Side-chain replacements in a minibinder against a plasmid maintenance system killer protein

The target is a bacterial plasmid maintenance system killer protein.

Target sequence: MEIKNISHKGLKKFIEKDDGSKLPAEYLEKIRALLSMLIAIEDIEEFFEIPVGKPHVLKGKRKGVHAISVYANWRLTFRHDAKTNEIFDLDFEDYH

The site centers on a target helix running from Glu29 to Ala40, together with neighboring helical and loop residues, and contains both nonpolar and charged side chains. The binder is a helical miniprotein of 79 residues.

Starting binder sequence: ESTLRRRARKLIKMGTEKLAKLEAEAIEPEDKAEVARLQAAMREAKRKVAELPDEGMEALLAELLTHLMKIKRLDARIN

Structure prediction before any mutation:
């Protein structure tokens, strides 16, 4: 699935330039693996089949945001554009 | 077959198919050489997906991202 834009500047550098200096070094391999899984999906329903990181959709104020855990409270999050079948606002964030 | 292993096979298939197209399109010797290097990387990944235990699939998926991004950049350069 195509990634339209990346909101997190450190994650953008990592994806585009292989520069993980703004991300926690011990989790770069996990972040790469999760990103590979996102690229491999063709249908958004496949996201929920990922057997790690408890993939789910947020509720309330952030309704529609897809989330998957990397470590502790840190998550990859994104939205899905059903018209273009693209991931957008890809972010790496601490979720409370 | 585990879900992670199945996804790794899918990425290898995607990369292999894209590289076959780029092989036919590449004109410059440097681009042909990069296609060949990435094809070798896909063959090694295919061997790993068959031989490694399920616990090795996360590391393989991380490695595959690096190769897939190189394929994407090569495609943009050629096309």
């Amino acid at each position: 699935m195509e990634i339209k834009n990346i909101s997190h500047k450190g994650l953008k550098k990592f994806i585009e330039k292989d520069d993980g200096s703004k991300l926690p070094a011990e989790y770069l391999e996990k972040i790469r693996a999760l990103l590979s899984m996102l690229i491999a999906i063709e249908d958004i329903e496949e996201f929920f089949e990922i057997p790690v990181g408890k993939p789910h959709v947020l509720k309330g104020k952030r309704k529609g945001v897809h989330a998957i855990s990397v470590y502790a409270n840190w998550r990859l999050t994104f939205r899905h554009d059903a018209k273009t079948n693209e991931i957008f606002d890809l972010d790496f964030e601490d979720y409370h | 077959e585990s879900t992670l292993r199945r996804r790794a096979r899918k990425l290898i298939k995607m990369g292999t198919e894209k590289l076959a197209k780029l092989e036919a399109e590449a004109i410059e010797p440097e681009d042909k050489a990069e296609v060949a290097r990435l094809q070798a990387a896909m063959r090694e990944a295919k061997r790993k997906v068959a031989e490694l235990p399920d616990e090795g699939m996360e590391a393989l998926l991380a490695e595959l991202l690096t190769h897939l991004m190189k394929i994407k950049r090569l495609d943009a350069r050629i096309n």

All structures and binding outcomes here are computational estimates, and none has been measured. Each trial makes one or more replacements in the current lead, the best binder so far, which at first is the starting design.

Trial 1. R6A/A59V shortens Arg6 in binder helix 1 and enlarges Ala59 in helix 3. The starting design cannot be placed reliably on the target, so neither residue has assignable contacts. The pair is predicted to be deleterious and is dropped. The variant's placement is also uncertain, leaving the loss unexplained.

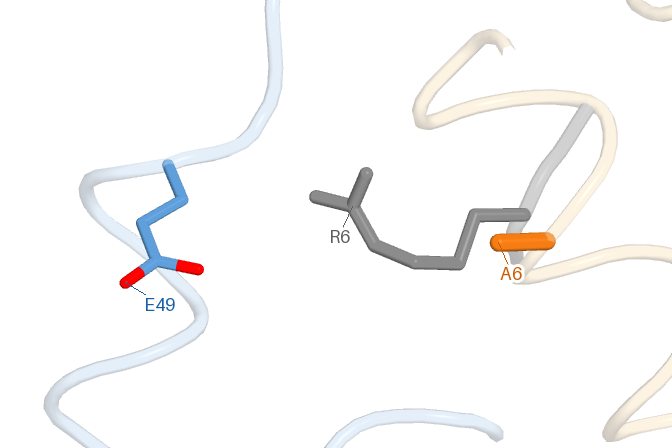
R6A near target Glu49, with the old side chain in gray, the new one in orange and the target in blue. In every panel, a dashed line is a polar contact in that particular model; the text follows the consensus of the predictions, so the two can differ.

Trial 2. M14Y puts an aromatic ring in place of Met14, a helix 1 residue whose partners are unknown. The calculation disfavors it. No dependable binding geometry emerges to suggest why.

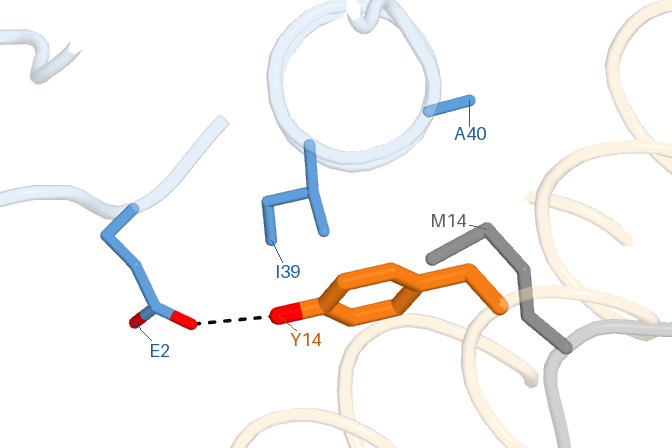
M14Y with target Glu2, Ile39 and Ala40.

Trial 3. L64N exchanges Leu64 in helix 3, likewise without defined contacts, for a polar amide. The replacement is predicted to be neutral, and the starting design remains the current lead. With the complex still unresolved, this says little about the position.

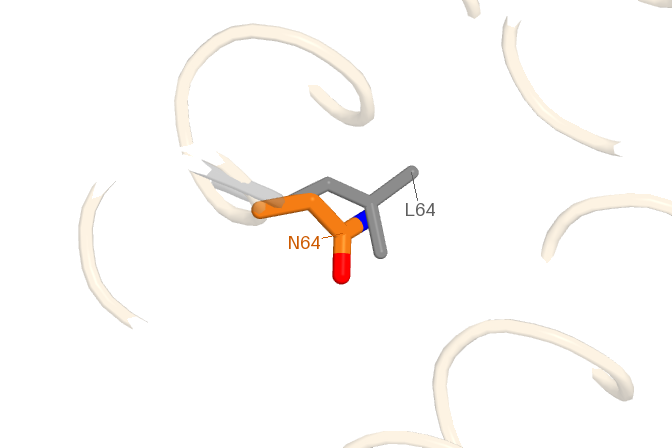
L64N, with no target residue near enough to draw.

Trial 4. E58A/L61F removes the charge of Glu58 and enlarges Leu61, both in helix 3 and neither with assignable partners. The combination is disfavored by the calculation. It yields no trustworthy model of the complex, and the two effects cannot be separated.

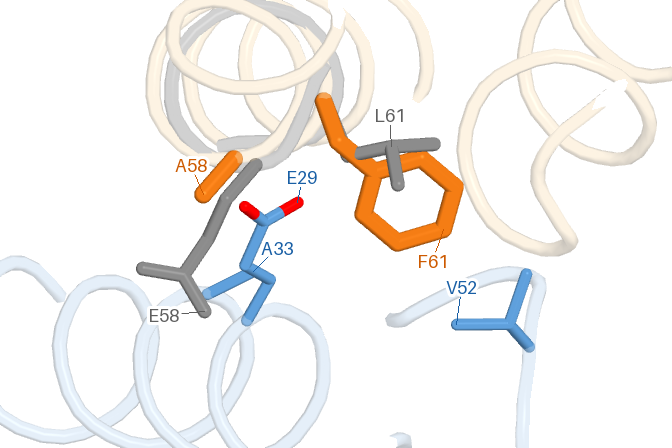
E58A/L61F with target Glu29, Ala33 and Val52, the old binder superimposed on the new pose.

Trial 5. K10R/E25I alters Lys10 and Glu25 in helix 1, whose contacts are undefined. The pair is predicted to be strongly beneficial and gives the new current lead, which has a well-defined position on the target. Binder Arg10 lies against target Glu42, forms salt bridges with Glu42 and Glu46, and hydrogen-bonds to the backbone of Ala40. Binder Ile25 makes no consistent target contact. Arginine's broad guanidinium group plausibly suits this cluster of acceptors better than lysine's amine, but neither replacement is tested alone, so the credit belongs to the pair.

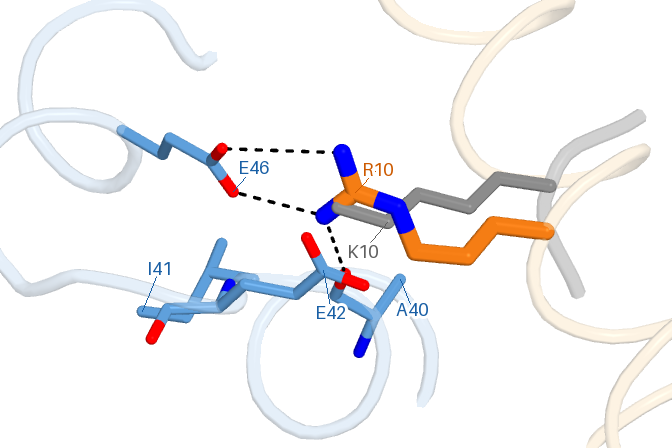
K10R with target Ala40, Ile41, Glu42 and Glu46.

Trial 6. E58M replaces Glu58 in helix 3, which rests against target Lys30 and forms a salt bridge with it. The calculation favors the change, and it is carried forward. Met58 meets target Ala33 and Val52, suggesting that covering this nonpolar patch is worth more than the ion pair.

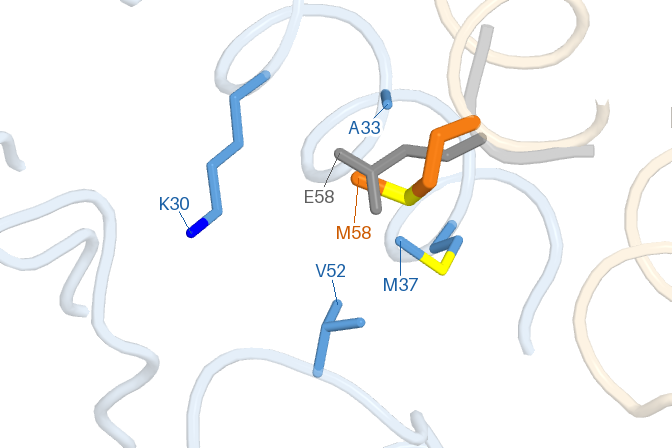
E58M with target Lys30, Ala33, Met37 and Val52.

Trial 7. L11A trims Leu11 in helix 1, which sits against target Ser36, Ile39 and Ala40. This is predicted to be deleterious. Alanine only grazes Ala40, and binder Arg10 loses its backbone hydrogen bond to Ala40 and its packing against Glu42. New contacts from binder Arg7, Met14 and Met58 apparently do not compensate. Leucine probably both fills space and steadies the neighboring polar interactions.

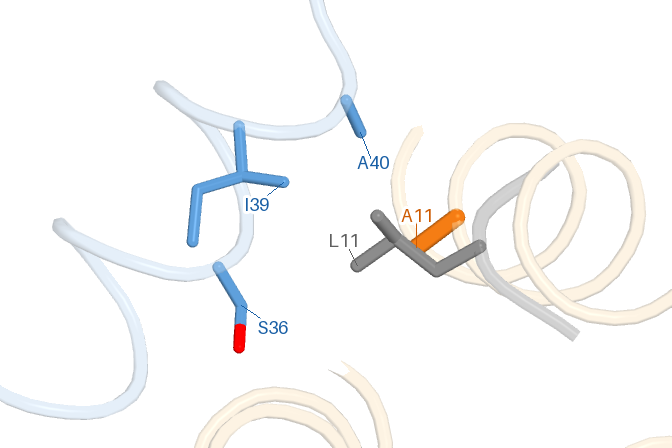
L11A with target Ser36, Ile39 and Ala40.

Trial 8. L11Y presents a larger, aromatic side chain where Leu11 meets the same target residues. The calculation strongly disfavors it, and the binder no longer has a reliable placement. Taken with the alanine result, this suggests a space that fits leucine but cannot accommodate a rigid phenol ring.

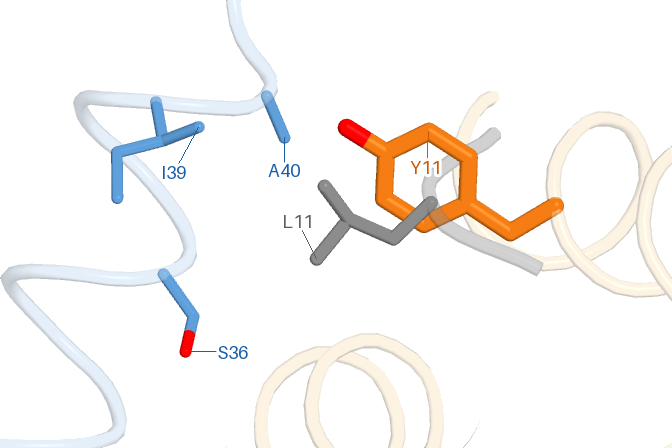
L11Y with target Ser36, Ile39 and Ala40.

Trial 9. A62Q/T66R lengthens two helix 3 residues: Ala62, which nestles against target Glu29, Arg32 and Ala33, and Thr66, which brushes Asp18 and Arg32. The pair is predicted to be highly deleterious, and the complex becomes uncertain. Glutamine may crowd a close approach between helices, or the new arginine may repel target Arg32.

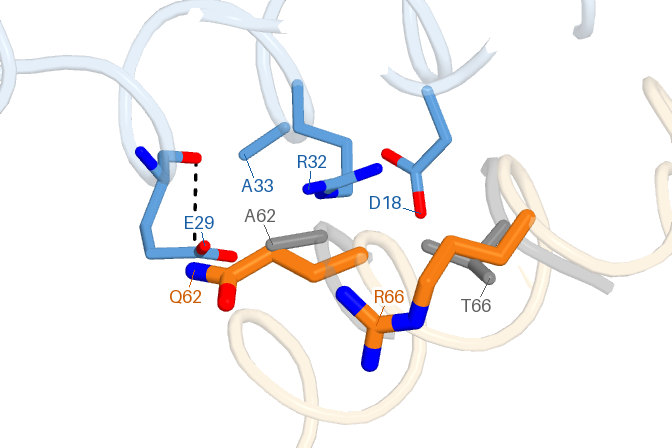
A62Q/T66R with target Asp18, Glu29, Arg32 and Ala33.

Trial 10. K21E reverses the charge of Lys21 in helix 1, which has no persistent target contact. The predicted effect is neutral, so the current lead stands. Glutamate also stays clear of the target, which probably explains the indifference.

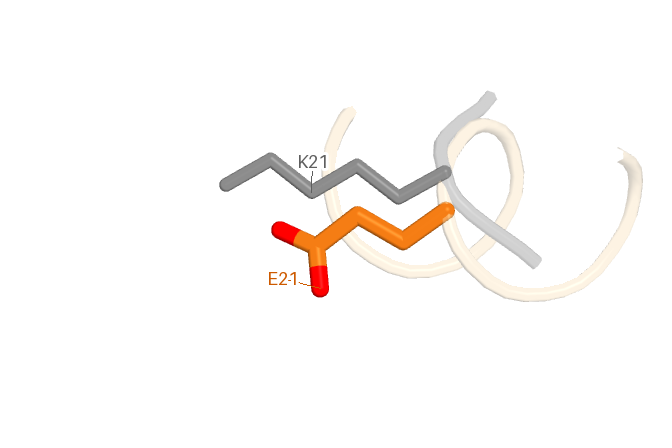
K21E, with no target residue within drawing range.

Trial 11. A62Q/L65M changes Ala62, against target Glu29, Arg32 and Ala33, along with Leu65, a turn farther on. Leu65 contacts target Arg32 and Leu35 and makes a backbone hydrogen bond to Ser36. This pair is heavily disfavored by the calculation, and its contacts cannot be assigned. Both variants containing Gln62 fare badly, which points to crowding there, although A62Q is never isolated.

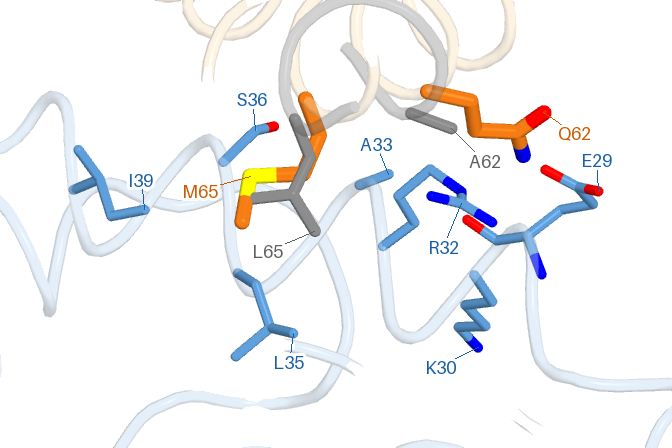
A62Q/L65M with target residues including Glu29, Arg32, Ala33, Leu35 and Ser36.

Trial 12. L4A/L64A shortens Leu4 in helix 1, which lies on target Met37 and Pro51, and Leu64 in helix 3, which only skims Ser36. The result is predicted to be severely deleterious, with no dependable binding geometry. Loss of Leu4's nonpolar contacts is a likely cause, but Leu64 could also matter, perhaps by supporting the binder's fold.

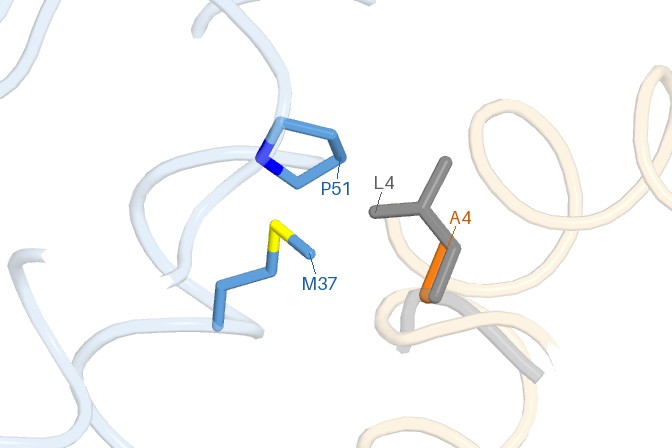
L4A with target Met37 and Pro51.

Trial 13. I25V takes one carbon from Ile25, a helix 1 residue without a lasting target partner. The calculation is indifferent, and isoleucine stays. Valine finds no partner either, consistent with a conservative change outside the interface.

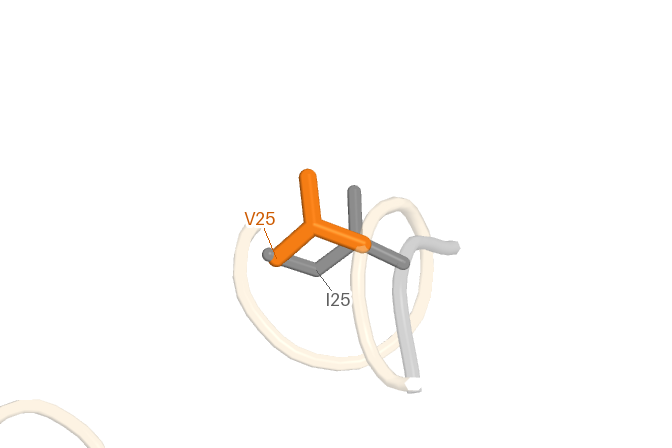
I25V, with no target residue close enough to show.

Trial 14. R7M replaces Arg7 in helix 1, which lies along target Ala40 and Glu46 and forms a salt bridge with Glu49. It is predicted to be beneficial and joins the current lead. Met7 contacts target Met37 and Ala40, while binder Arg6 takes over the bridge to Glu49. The design thus appears to gain nonpolar packing while keeping an ion pair.

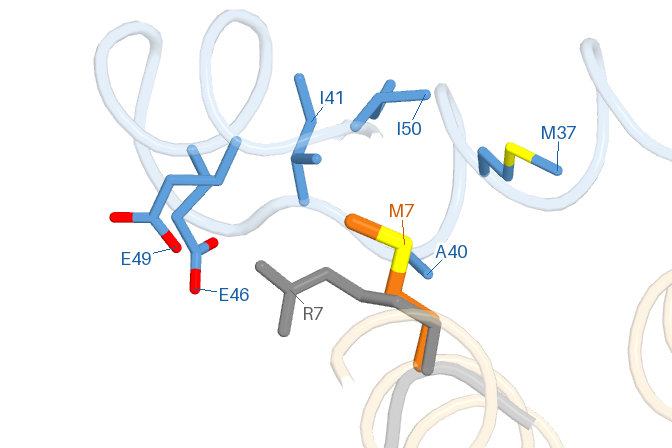
R7M with target Met37, Ala40, Ile41, Glu46, Glu49 and Ile50.

Trial 15. M7F introduces a ring where Met7 touches target Met37 and Ala40. The change is predicted to be neutral, and methionine is retained. Phe7 keeps those partners and reaches Ile41, while binder Thr3 gains contact with target Glu49. Either hydrophobic side chain seems to cover the patch adequately.

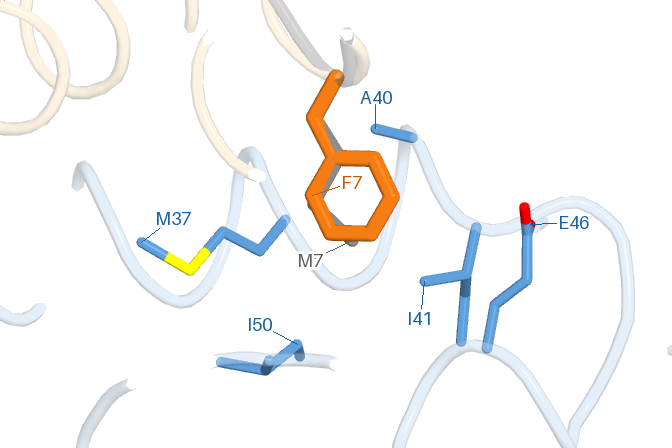
M7F with target Met37, Ala40, Ile41, Glu46 and Ile50.

Trial 16. L65R places a charge at Leu65, which adjoins target Arg32 and Leu35 and has a backbone hydrogen bond to Ser36. The calculation neither favors nor disfavors it, so leucine remains. Arg65 preserves these interactions, reaches target Ile15 and Ile39, and hydrogen-bonds to the Ile15 backbone. Binder Met69 shifts from target Ile15 to Asp18, binder Arg73 bonds to the target Lys17 backbone, and binder Thr3 meets Glu49. The cost of holding a positive charge near target Arg32 and nonpolar groups may offset the added contacts.

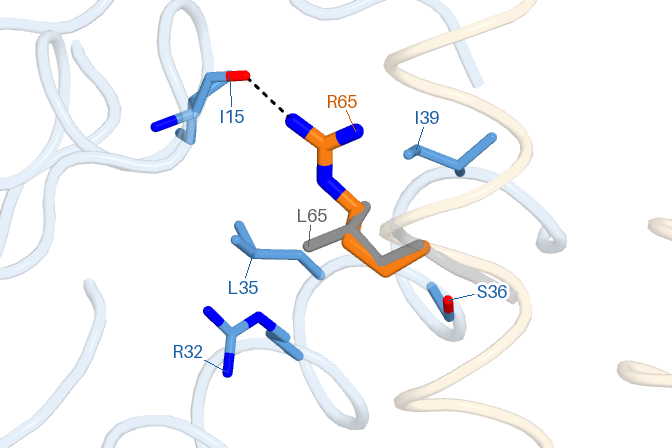
L65R with target Ile15, Arg32, Leu35, Ser36 and Ile39.

Trial 17. T3S removes a methyl group from Thr3 in helix 1, which leans on target Pro51. The replacement is predicted to be neutral and is not kept. Ser3 makes only glancing contact with Glu49 and Pro51, and the bridge from binder Arg6 to Glu49 disappears. These peripheral interactions seem to contribute little.

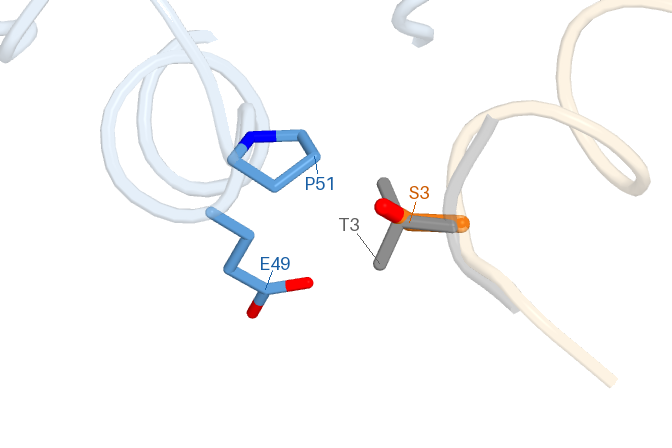
T3S with target Glu49 and Pro51.

The best design overall comes from trial 14 and carries R7M/K10R/E25I/E58M. The calculation strongly favors it over the start and models its interface with confidence.

Final binder sequence: ESTLRRMARRLIKMGTEKLAKLEAIAIEPEDKAEVARLQAAMREAKRKVAELPDEGMMALLAELLTHLMKIKRLDARIN

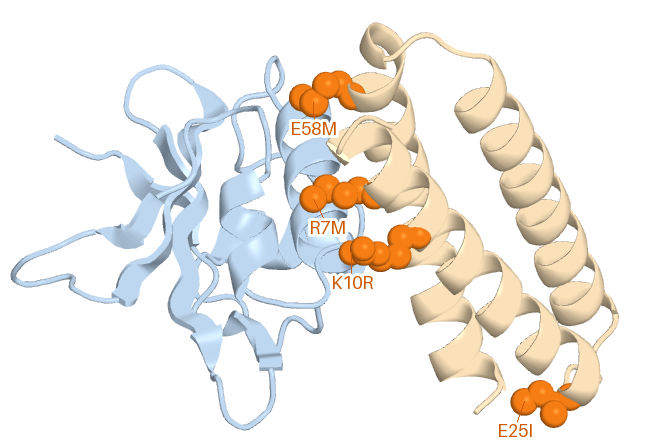
The final complex, with the target in pale blue, the binder in pale orange and the side chains that differ from the start as orange spheres.

The predictions favor a binder whose helices 1 and 3 lay nonpolar side chains along the target helix around Ala33, Ser36, Met37 and Ala40. On helix 1, this means leucine at 11, methionine or phenylalanine at 7, and probably leucine at 4. On helix 3, it means methionine at 58 and probably a small residue at 62. Binder Leu61 also lies in this core, although it is never varied alone, and position 65 accepts leucine or arginine. Beside the core, binder Arg10, favored together with Ile25, complements target Glu42 and Glu46. Binder Arg6, Met69 and Arg73 line the rim, and positions 3, 21 and 25 tolerate the single replacements tried.

The predictions argue against alanine or tyrosine at 11, against the pairs that put glutamine at 62, and against shortening Leu4 and Leu64 together. At positions 7 and 58 they prefer methionine to the original charged residues, even though those form salt bridges. Added contacts alone do not ensure better predicted binding, and a side chain's fit in size and polarity appears to matter more.